# Shaping a nanobody against thioredoxin

How can a binder grip a surface made largely of loops? This site on a thioredoxin from the Terrabacteria group presents an aromatic ring, nonpolar patches, exposed backbone and an acidic side chain close together. A nanobody must cover the nonpolar parts without leaving buried polar groups unpartnered.

The target sequence: MEKEISSYEEFKEEIKEGTVLVDFYAIWCGPCQMLSPIIEEIANEHPEIKVLRVNTDKVQEAAAAYNIYSIPTLLYFKDGNLVDQSVGYRPKNSILAFLKIK

The starting nanobody: EVQLVESGGGLVQAGGSLRLSCAASGRTSSIDVMGWFRQAPGKERTFVARIRWSSGSTYYADSVKGRFTISRDNAKNTVYLQMNSLKPEDTAIYYCAALAFISPTASREYWGQGTQVTVSS

This is the structural model for those sequences.
């Protein structure tokens, strides 16, 4: 299930444990709009993955903390550690590979 | 690089009108969408309106629908925000913003310096 992050403090708490996928986006961003339904599908199909959505226009501090200059950007965390980062839209199978899911 | 310069802000009485302009320069051929955000004192920055460069398609926040109109001038690489029927709650710093493609699948945000709009009762 996807979770919309409302503050940087909430963001820091949510990434501490487990397998976490973060989608940095903006509402008016075309490529982000294309990615959003794919992220929703992954969240529904893989309940073991915590999926967070961060609106860069609202939660600016989180975007700044991870130098998010381009959108959409995906961050992959495992047990509080940033494992990998991906900039731009990519199809579902590519995202699953990014998360190391077979 | 994209640079954005806002103008047209000021003090206006409630019920009045004001027109904001935002001129884009630099790598303007890569612009996907331009728009306006606003930030009232002590509040978070909120979306106002945007216009898609390729199609001219517009979209507005509910709070400004029917009162504000976003438009563009292709020759001048400029977007406008016509603000009618202004209310004291429209008082804010208005920021011009643009998303420009850095690749077919990703965009980068650019922001202007902001222009103050004050609506007196």
């Amino acid at each position: 299930m996807e979770k919309e992050i409302s503050s940087y403090e909430e963001f820091k708490e949510e990434i501490k444990e487990g397998t976490v996928l973060v989608d940095f986006y903006a509402i008016w961003c075309g490529p982000c709009q294309m990615l959003s339904p794919i992220i929703e599908e992954i969240a529904n199909e893989h309940p073991e993955i915590k999926v967070l959505r961060v609106n860069t226009d609202k939660v600016q501090e989180a975007a700044a903390a991870y130098n998010i200059y381009s959108i959409p950007t995906l961050l992959y965390f495992k047990d509080g550690n940033l494992v990998d980062q991906s900039v731009g839209y990519r199809p579902k199978n590519s995202i699953l590979a990014f998360l190391k899911i077979k | 690089e994209v640079q954005l310069v806002e103008s047209g802000g000021g003090l206006v009485q409630a019920g009045g009108s004001l027109r904001l302009s935002c001129a884009a320069s630099g790598r303007t051929s890569s612009i996907d969408v331009m728009g306006w955000f606003r930030q009232a004192p002590g509040k978070e920055r909120t979306f106002v309106a945007r216009i898609r460069w390729s199609s001219g398609s517009t979209y507005y926040a509910d709070s400004v629908k029917g009162r504000f109109t976003i438009s563009r001038d292709n020759a001048k690489n400029t977007v406008y925000l016509q603000m009618n029927s202004l209310k004291p709650e429209d008082t804010a710093i208005y920021y011009c913003a643009a998303l420009a493609f850095i690749s077919p699948t990703a965009s980068r945000e650019y922001w202007g310096q902001g222009t103050q709009v004050t609506v007196s009762s």

Numbering runs sequentially along each chain, with no antibody scheme, and all edits are in the binder. Every structure here is predicted, and every outcome rests on a computed assessment of its interface rather than a measurement.

At the start, binder V33, F37, R50, A97 and L99 surround target W28, while the CDR3 loop makes backbone hydrogen bonds to target I71 and Y89. This design is the first running best.

## 1. L99R/A106I

In CDR3, L99 packs against target W28, C29 and I71, while A106 grazes target P31, I71, V87 and G88. Is there room for arginine and isoleucine?

The variant scores far below the starting design and has no reliable pose. A charge in a nonpolar cluster could be responsible, as could crowding at 106.

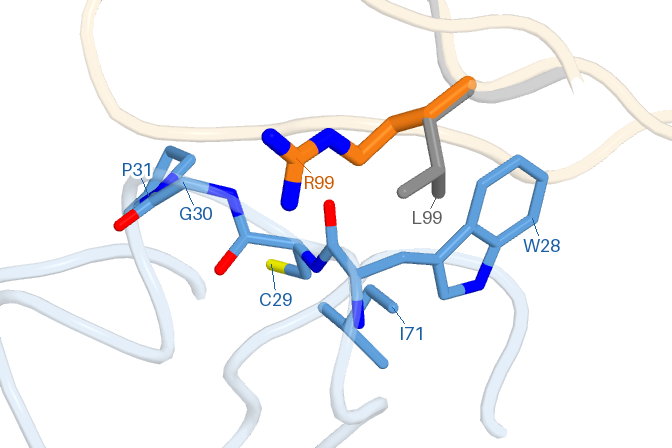
L99R, laid onto the earlier pose, near target W28, C29 and I71, with the old side chain gray, the new one orange and target residues blue. Each close-up shows one of several predicted models, with close polar atoms joined by dashes; a bond that most other predictions lack is treated as absent in the text.

## 2. G35D/R108L

G35 in CDR1 skims target W28, and R108 in CDR3 rests on target Y69. What do aspartate and leucine bring?

The pair is expected to reduce affinity sharply, and the complex cannot be modelled with confidence. Aspartate may intrude on space that glycine leaves beside the target's ring, though either edit could be the cause.

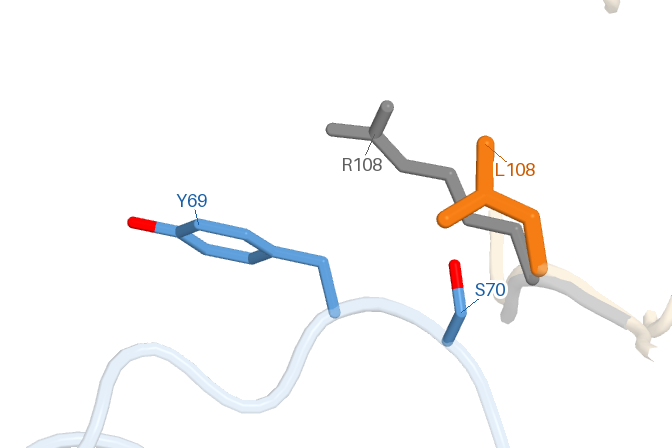
R108L beside target Y69 and S70.

## 3. L99I/T105L

L99 touches target W28, C29 and I71. T105 in CDR3 lies on target G88 and Y89, bonding to the latter backbone to backbone. How do two aliphatic replacements fare?

They come out far behind in the prediction, without a dependable pose. Isoleucine branches closer to the backbone than leucine and may fit differently, but its effect is entangled with that of T105L.

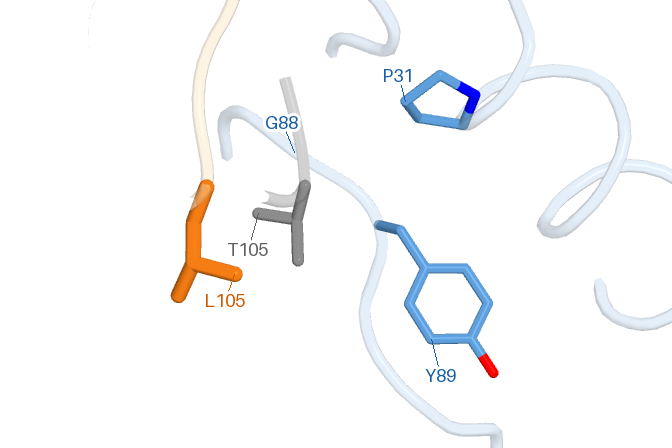
T105L, laid onto the earlier pose, near target G88 and Y89.

## 4. V33W/E109N

V33 in CDR1 packs on target W28. E109 in CDR3 hydrogen-bonds to that residue but sits near the like charge of target D57. What follows from enlarging one and neutralizing the other?

The variant scores about level with the starting design, which stays. W33 packs on target W28 and bonds to its backbone, N109 bonds to target T56 and D57, and binder R45 reaches target Q60. Binder T105 loses target G88, so gains and losses may cancel.

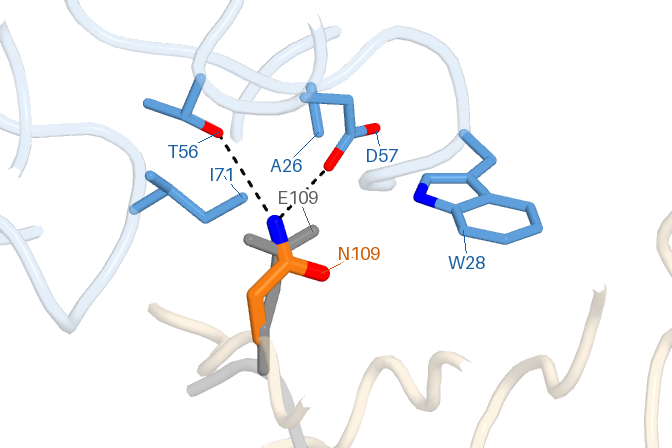
E109N near target W28, T56 and D57.

## 5. I102V/S107M

In CDR3, I102 packs on target S70, and S107 pairs its backbone with that of target I71. What happens when the first shrinks and the second grows?

The result is superior by the score and becomes the running best. M107 keeps the backbone bond and adds packing on target C29 and P31, while V102 only brushes target S70. Binder L99 loses target I71, and E109 trades its bond to target W28 for one to T56. The added cover from methionine plausibly helps, though it is not tested alone.

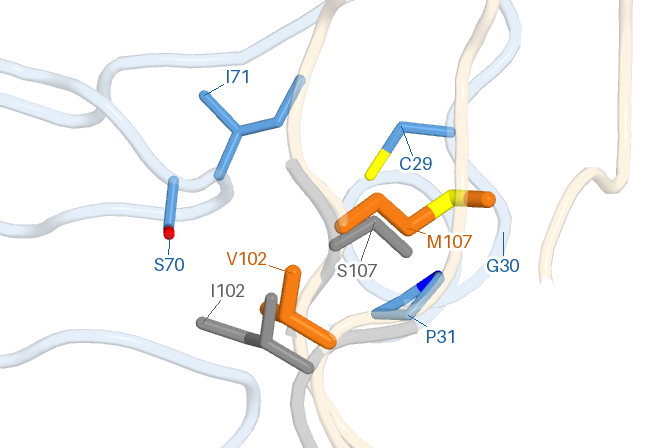
S107M and I102V near target C29, P31, S70 and I71.

## 6. S30G/M107T/E109L

S30 in CDR1 has no steady contact. M107 covers target C29 and P31, and E109 touches target T56 and I71, close to D57. Do glycine, threonine and leucine suit these places?

The variant scores below the running best. T107 keeps target P31 and adds a hydrogen bond to the I71 backbone, but loses C29. L109 makes a backbone bond to target Y69 in place of the glutamate's contacts. The new bonds may not repay the lost packing.

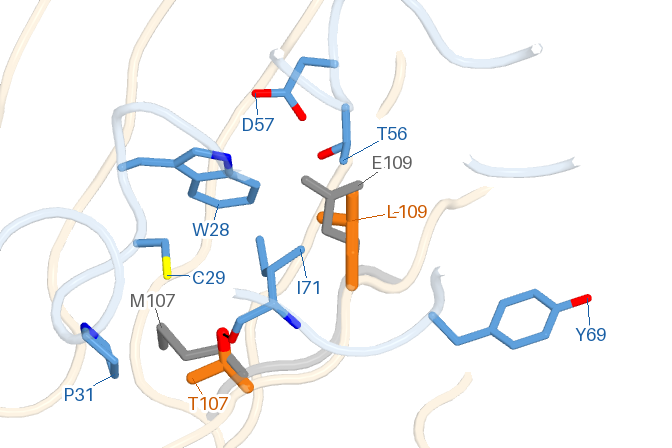
M107T and E109L near target C29, P31, Y69 and I71.

## 7. F101W/M107E/E109A

F101 in CDR3 and M107 both press on target P31, and E109 still neighbors target D57. What if the ring grows and the negative charge moves from 109 to 107?

The combination is expected to enhance affinity, and all three edits carry forward. W101 and E107 both pack on target P31, the backbone bond to I71 survives, and A109 just grazes Y69. Relief of repulsion from target D57 may contribute, but removing that charge was not enough in variants 4 and 6, so the broader ring or E107 may matter too.

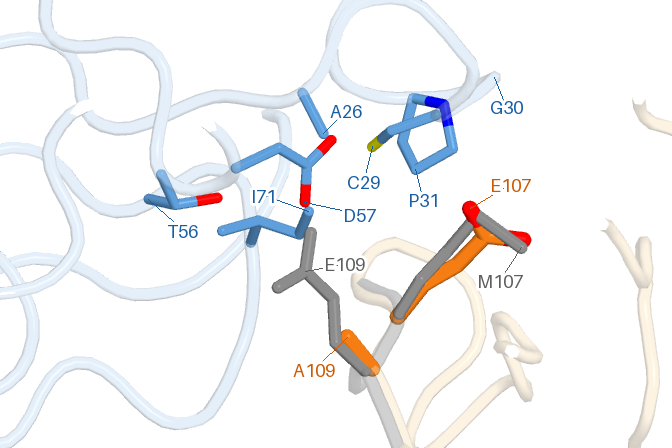
M107E and E109A near target P31, D57 and I71.

## 8. A97F/L99I/R108M

A97 in CDR3 touches target W28, L99 packs on W28 and C29, and R108 leans on Y69. How does the site take phenylalanine, isoleucine and methionine?

This set is computed to be strongly unfavorable. F97 and M108 keep their partners, but I99 hardly reaches its own. Binder F47 and Y59 now meet target W28 while V33 lets go, and binder R45 loses its bond to target Q60. The pocket appears to rearrange around the ring.

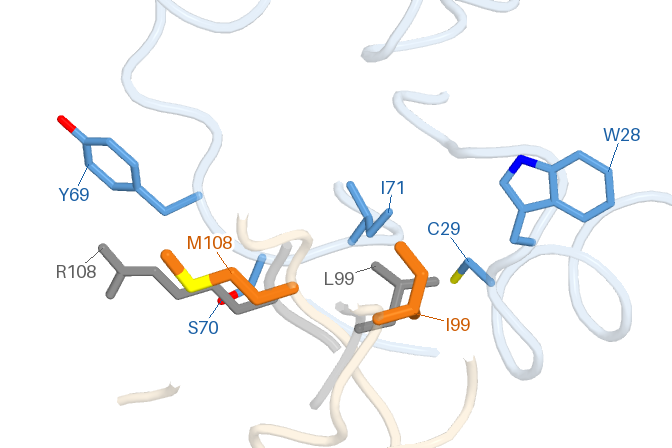
L99I and R108M near target W28, C29 and Y69.

## 9. A98Y/L99F

A98 in CDR3 lightly touches target W28, next to L99 on W28 and C29. Do two aromatic rings complement the target's tryptophan?

The variant falls far behind in the prediction. Y98 finds no steady partner, and F99 packs on target A26, W28 and I71 but leaves C29. Binder F47 gains target W28 as A97 loses it, suggesting that the bulk displaces the ring.

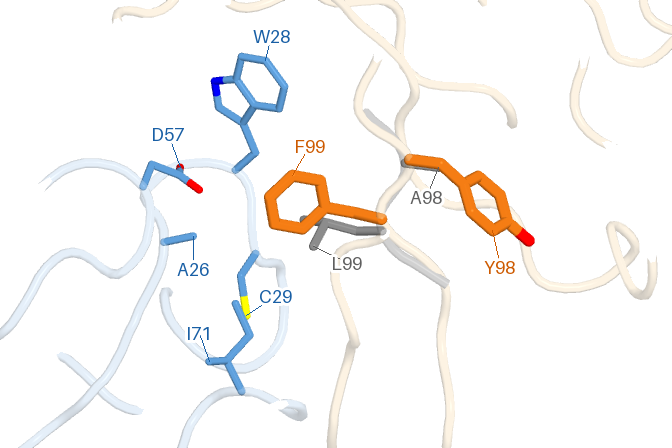
L99F and A98Y near target A26, W28 and I71.

## 10. A98T/L99T/V102E

A98 and L99 border target W28, with L99 also on C29, and V102 brushes S70. What do three polar side chains offer?

The design is inferior by the score. E102 hydrogen-bonds to target S70, but T98 has no lasting contact and T99 barely reaches target W28 and C29. Again binder A97 loses the ring, which F47 and Y59 now touch. Threonine is probably too short and polar to replace leucine.

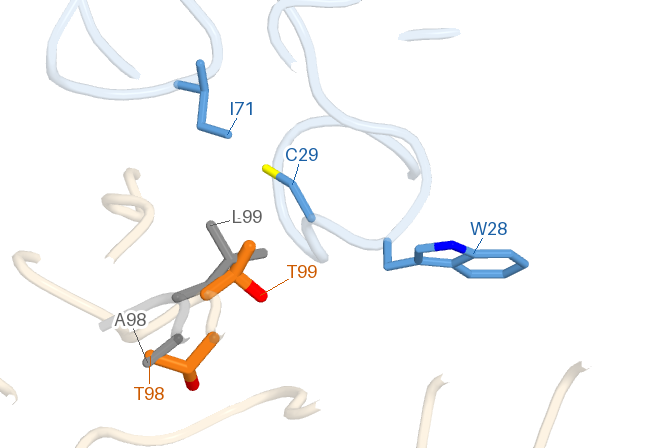
L99T and A98T near target W28 and C29.

## 11. L99T/E107D

L99 covers target W28 and C29, while E107 packs on P31 and bonds to the I71 backbone. What does shortening both do?

It is expected to reduce affinity greatly. D107 keeps the glutamate's contacts, T99 retains only target W28, and binder R108 leaves target Y69. Looser CDR3 packing is a possible reason, though these changes do not fully explain so large a drop.

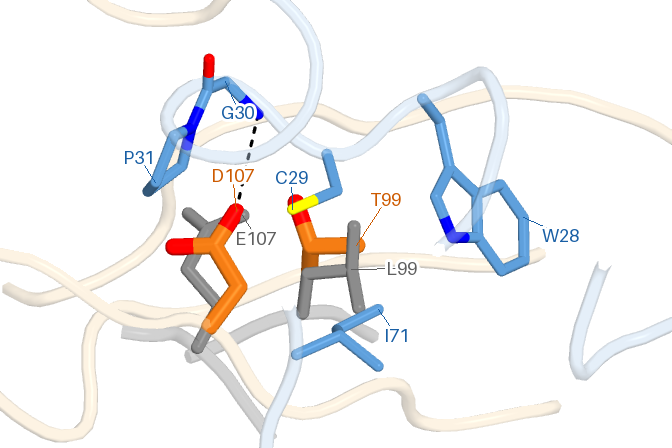
E107D and L99T near target W28, C29, P31 and I71.

## 12. S54R/T105F

S54 in CDR2 makes no steady contact, and T105 lies against target G88 and Y89. How are two larger side chains received?

The variant comes out ahead in the prediction and takes over as the running best. F105 keeps both contacts and the backbone bond to target Y89. R54 stays out of contact, but nearby binder R52 gains a bond to the target W28 backbone. A flat ring may suit the surface over glycine and tyrosine, although R54 could be acting indirectly.

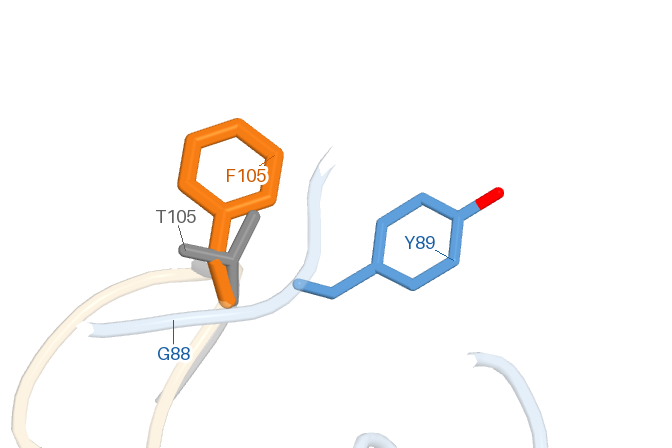
T105F against target G88 and Y89.

## 13. A97M/A98E/E107Y

A97 packs on target W28, A98 grazes it, and E107 meets target P31 and I71. Can all three positions grow?

The design scores far below the running best, with no trustworthy pose. Bulk and charge replacing the two alanines may disrupt the pocket, and the tyrosine cannot be judged separately.

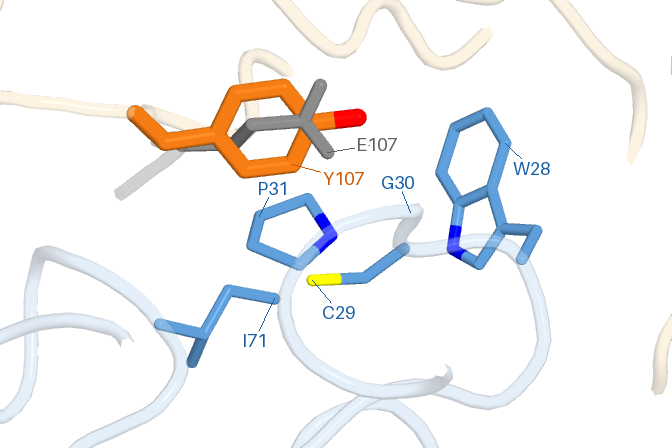
E107Y, laid onto the earlier pose, near target C29, P31 and I71.

## 14. V33W/A97P

V33 and A97 both pack on target W28. What do tryptophan and proline make of that arrangement?

The pair is computed to be unfavorable. W33 again packs on target W28 and bonds to its backbone, but binder R52 loses its own bond there and P97 drops out of contact. Binder E107 gains a bond to the target G30 backbone. Since V33W appeared in a neutral variant earlier, proline is a suspect, as is competition with R52.

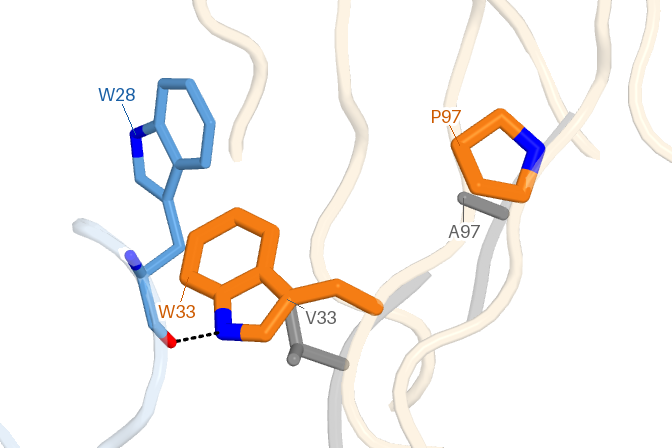
V33W and A97P around target W28.

## 15. G35L/E107M

G35 skims target W28, and E107 lies on P31 while bonding to I71. What comes of two nonpolar replacements?

The variant is far inferior by the score, and its pose is uncertain. Methionine served at 107 in an earlier running best, so suspicion falls on leucine filling the space at 35.

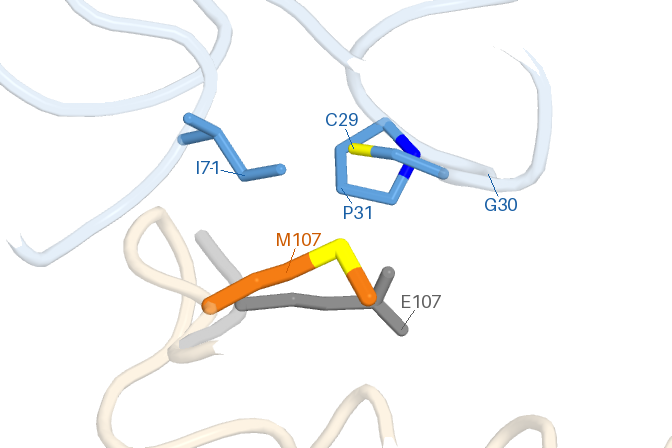
E107M, laid onto the earlier pose, near target C29, P31 and I71.

## 16. M34V/G35E/R108P

M34 and G35 in CDR1 touch target W28 only lightly, and R108 packs on Y69. How do valine, glutamate and proline compare?

They score far lower, and no convincing complex emerges. Every replacement of G35, charged or nonpolar, shares this result, which points to lack of room. Proline may also distort CDR3 beside its backbone bond to target I71.

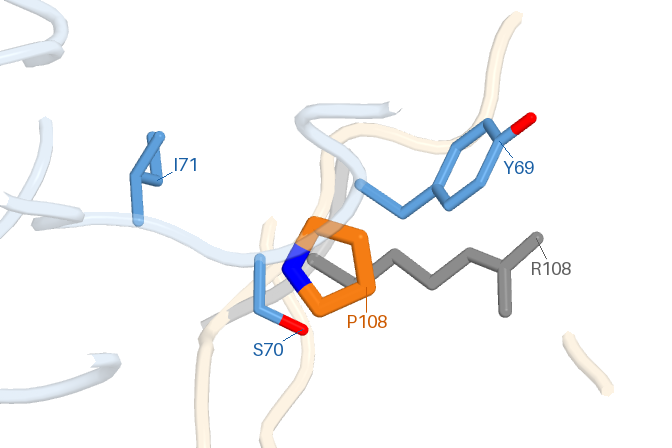
R108P, laid onto the earlier pose, near target Y69, S70 and I71.

## 17. R52H/A98W

R52 in CDR2 bonds to the backbone of target W28, which A98 grazes. Can histidine and tryptophan fill these roles?

The edits are computed to be highly unfavorable. Neither new residue holds a steady contact. Binder V33 leaves target W28 and F37 leaves D57, while framework E44 meets target K58 and R45 forms a salt bridge with D57. The nanobody seems to shift into a different fit.

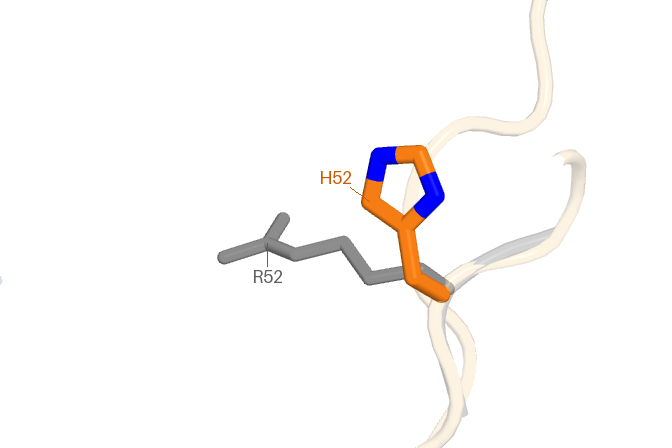
R52H, with the old binder laid onto the new pose and no target residue near enough to draw.

## 18. R52V/L99F

R52 supplies that same bond to target W28, and L99 packs on W28 and C29. What do valine and phenylalanine change?

The variant lands far behind in the prediction. V52 has no steady contact, F99 moves to target A26 and I71, and binder A97 also loses target W28. The hold on the tryptophan probably suffers from both sides.

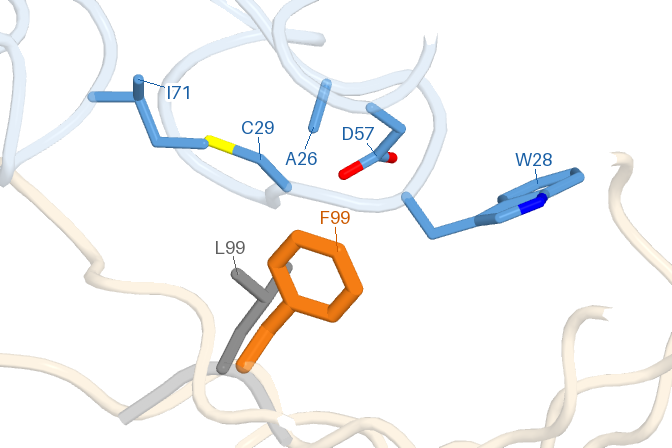
L99F near target A26, W28 and I71.

## What the target favors

The best design overall is variant 12, carrying S54R/F101W/I102V/T105F/S107E/E109A. It scores far above the start and has a confidently predicted interface.

Its sequence: EVQLVESGGGLVQAGGSLRLSCAASGRTSSIDVMGWFRQAPGKERTFVARIRWRSGSTYYADSVKGRFTISRDNAKNTVYLQMNSLKPEDTAIYYCAALAWVSPFAERAYWGQGTQVTVSS

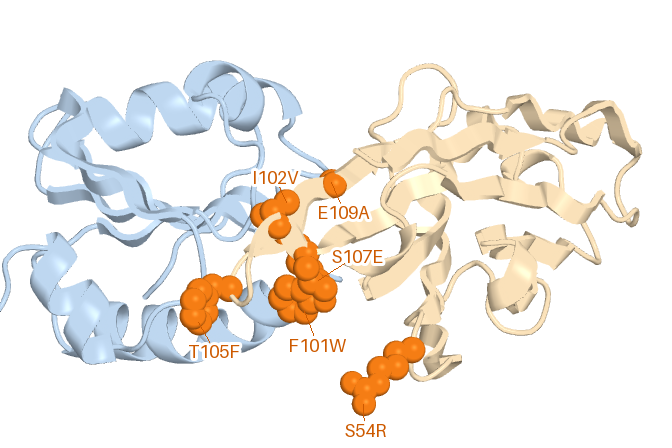
The final complex, with the target pale blue, the binder pale orange and side chains that differ from the start as orange spheres.

The predictions favor a closely fitted pocket for target W28, lined by binder V33, F37, R50, A97 and L99, with R52 reaching the target's backbone. They favor leucine at 99, glycine at 35 and alanine at 97 and 98. Every variant that changes one of these does worse, though always alongside other edits.

Along CDR3, the favored design keeps backbone bonds from 105 to target Y89 and from 107 to target I71. It places aromatic rings at 101, on target P31, and at 105, on target G88 and Y89. A long, unbranched side chain at 107 also covers target P31, and R108 rests on target Y69. Position 109 is small and uncharged, while framework F37 and W111 pack on target D57 and R45 bonds to target Q60.

The predictions argue against crowding or loosening the pocket around target W28, and against giving up its packing for extra hydrogen bonds.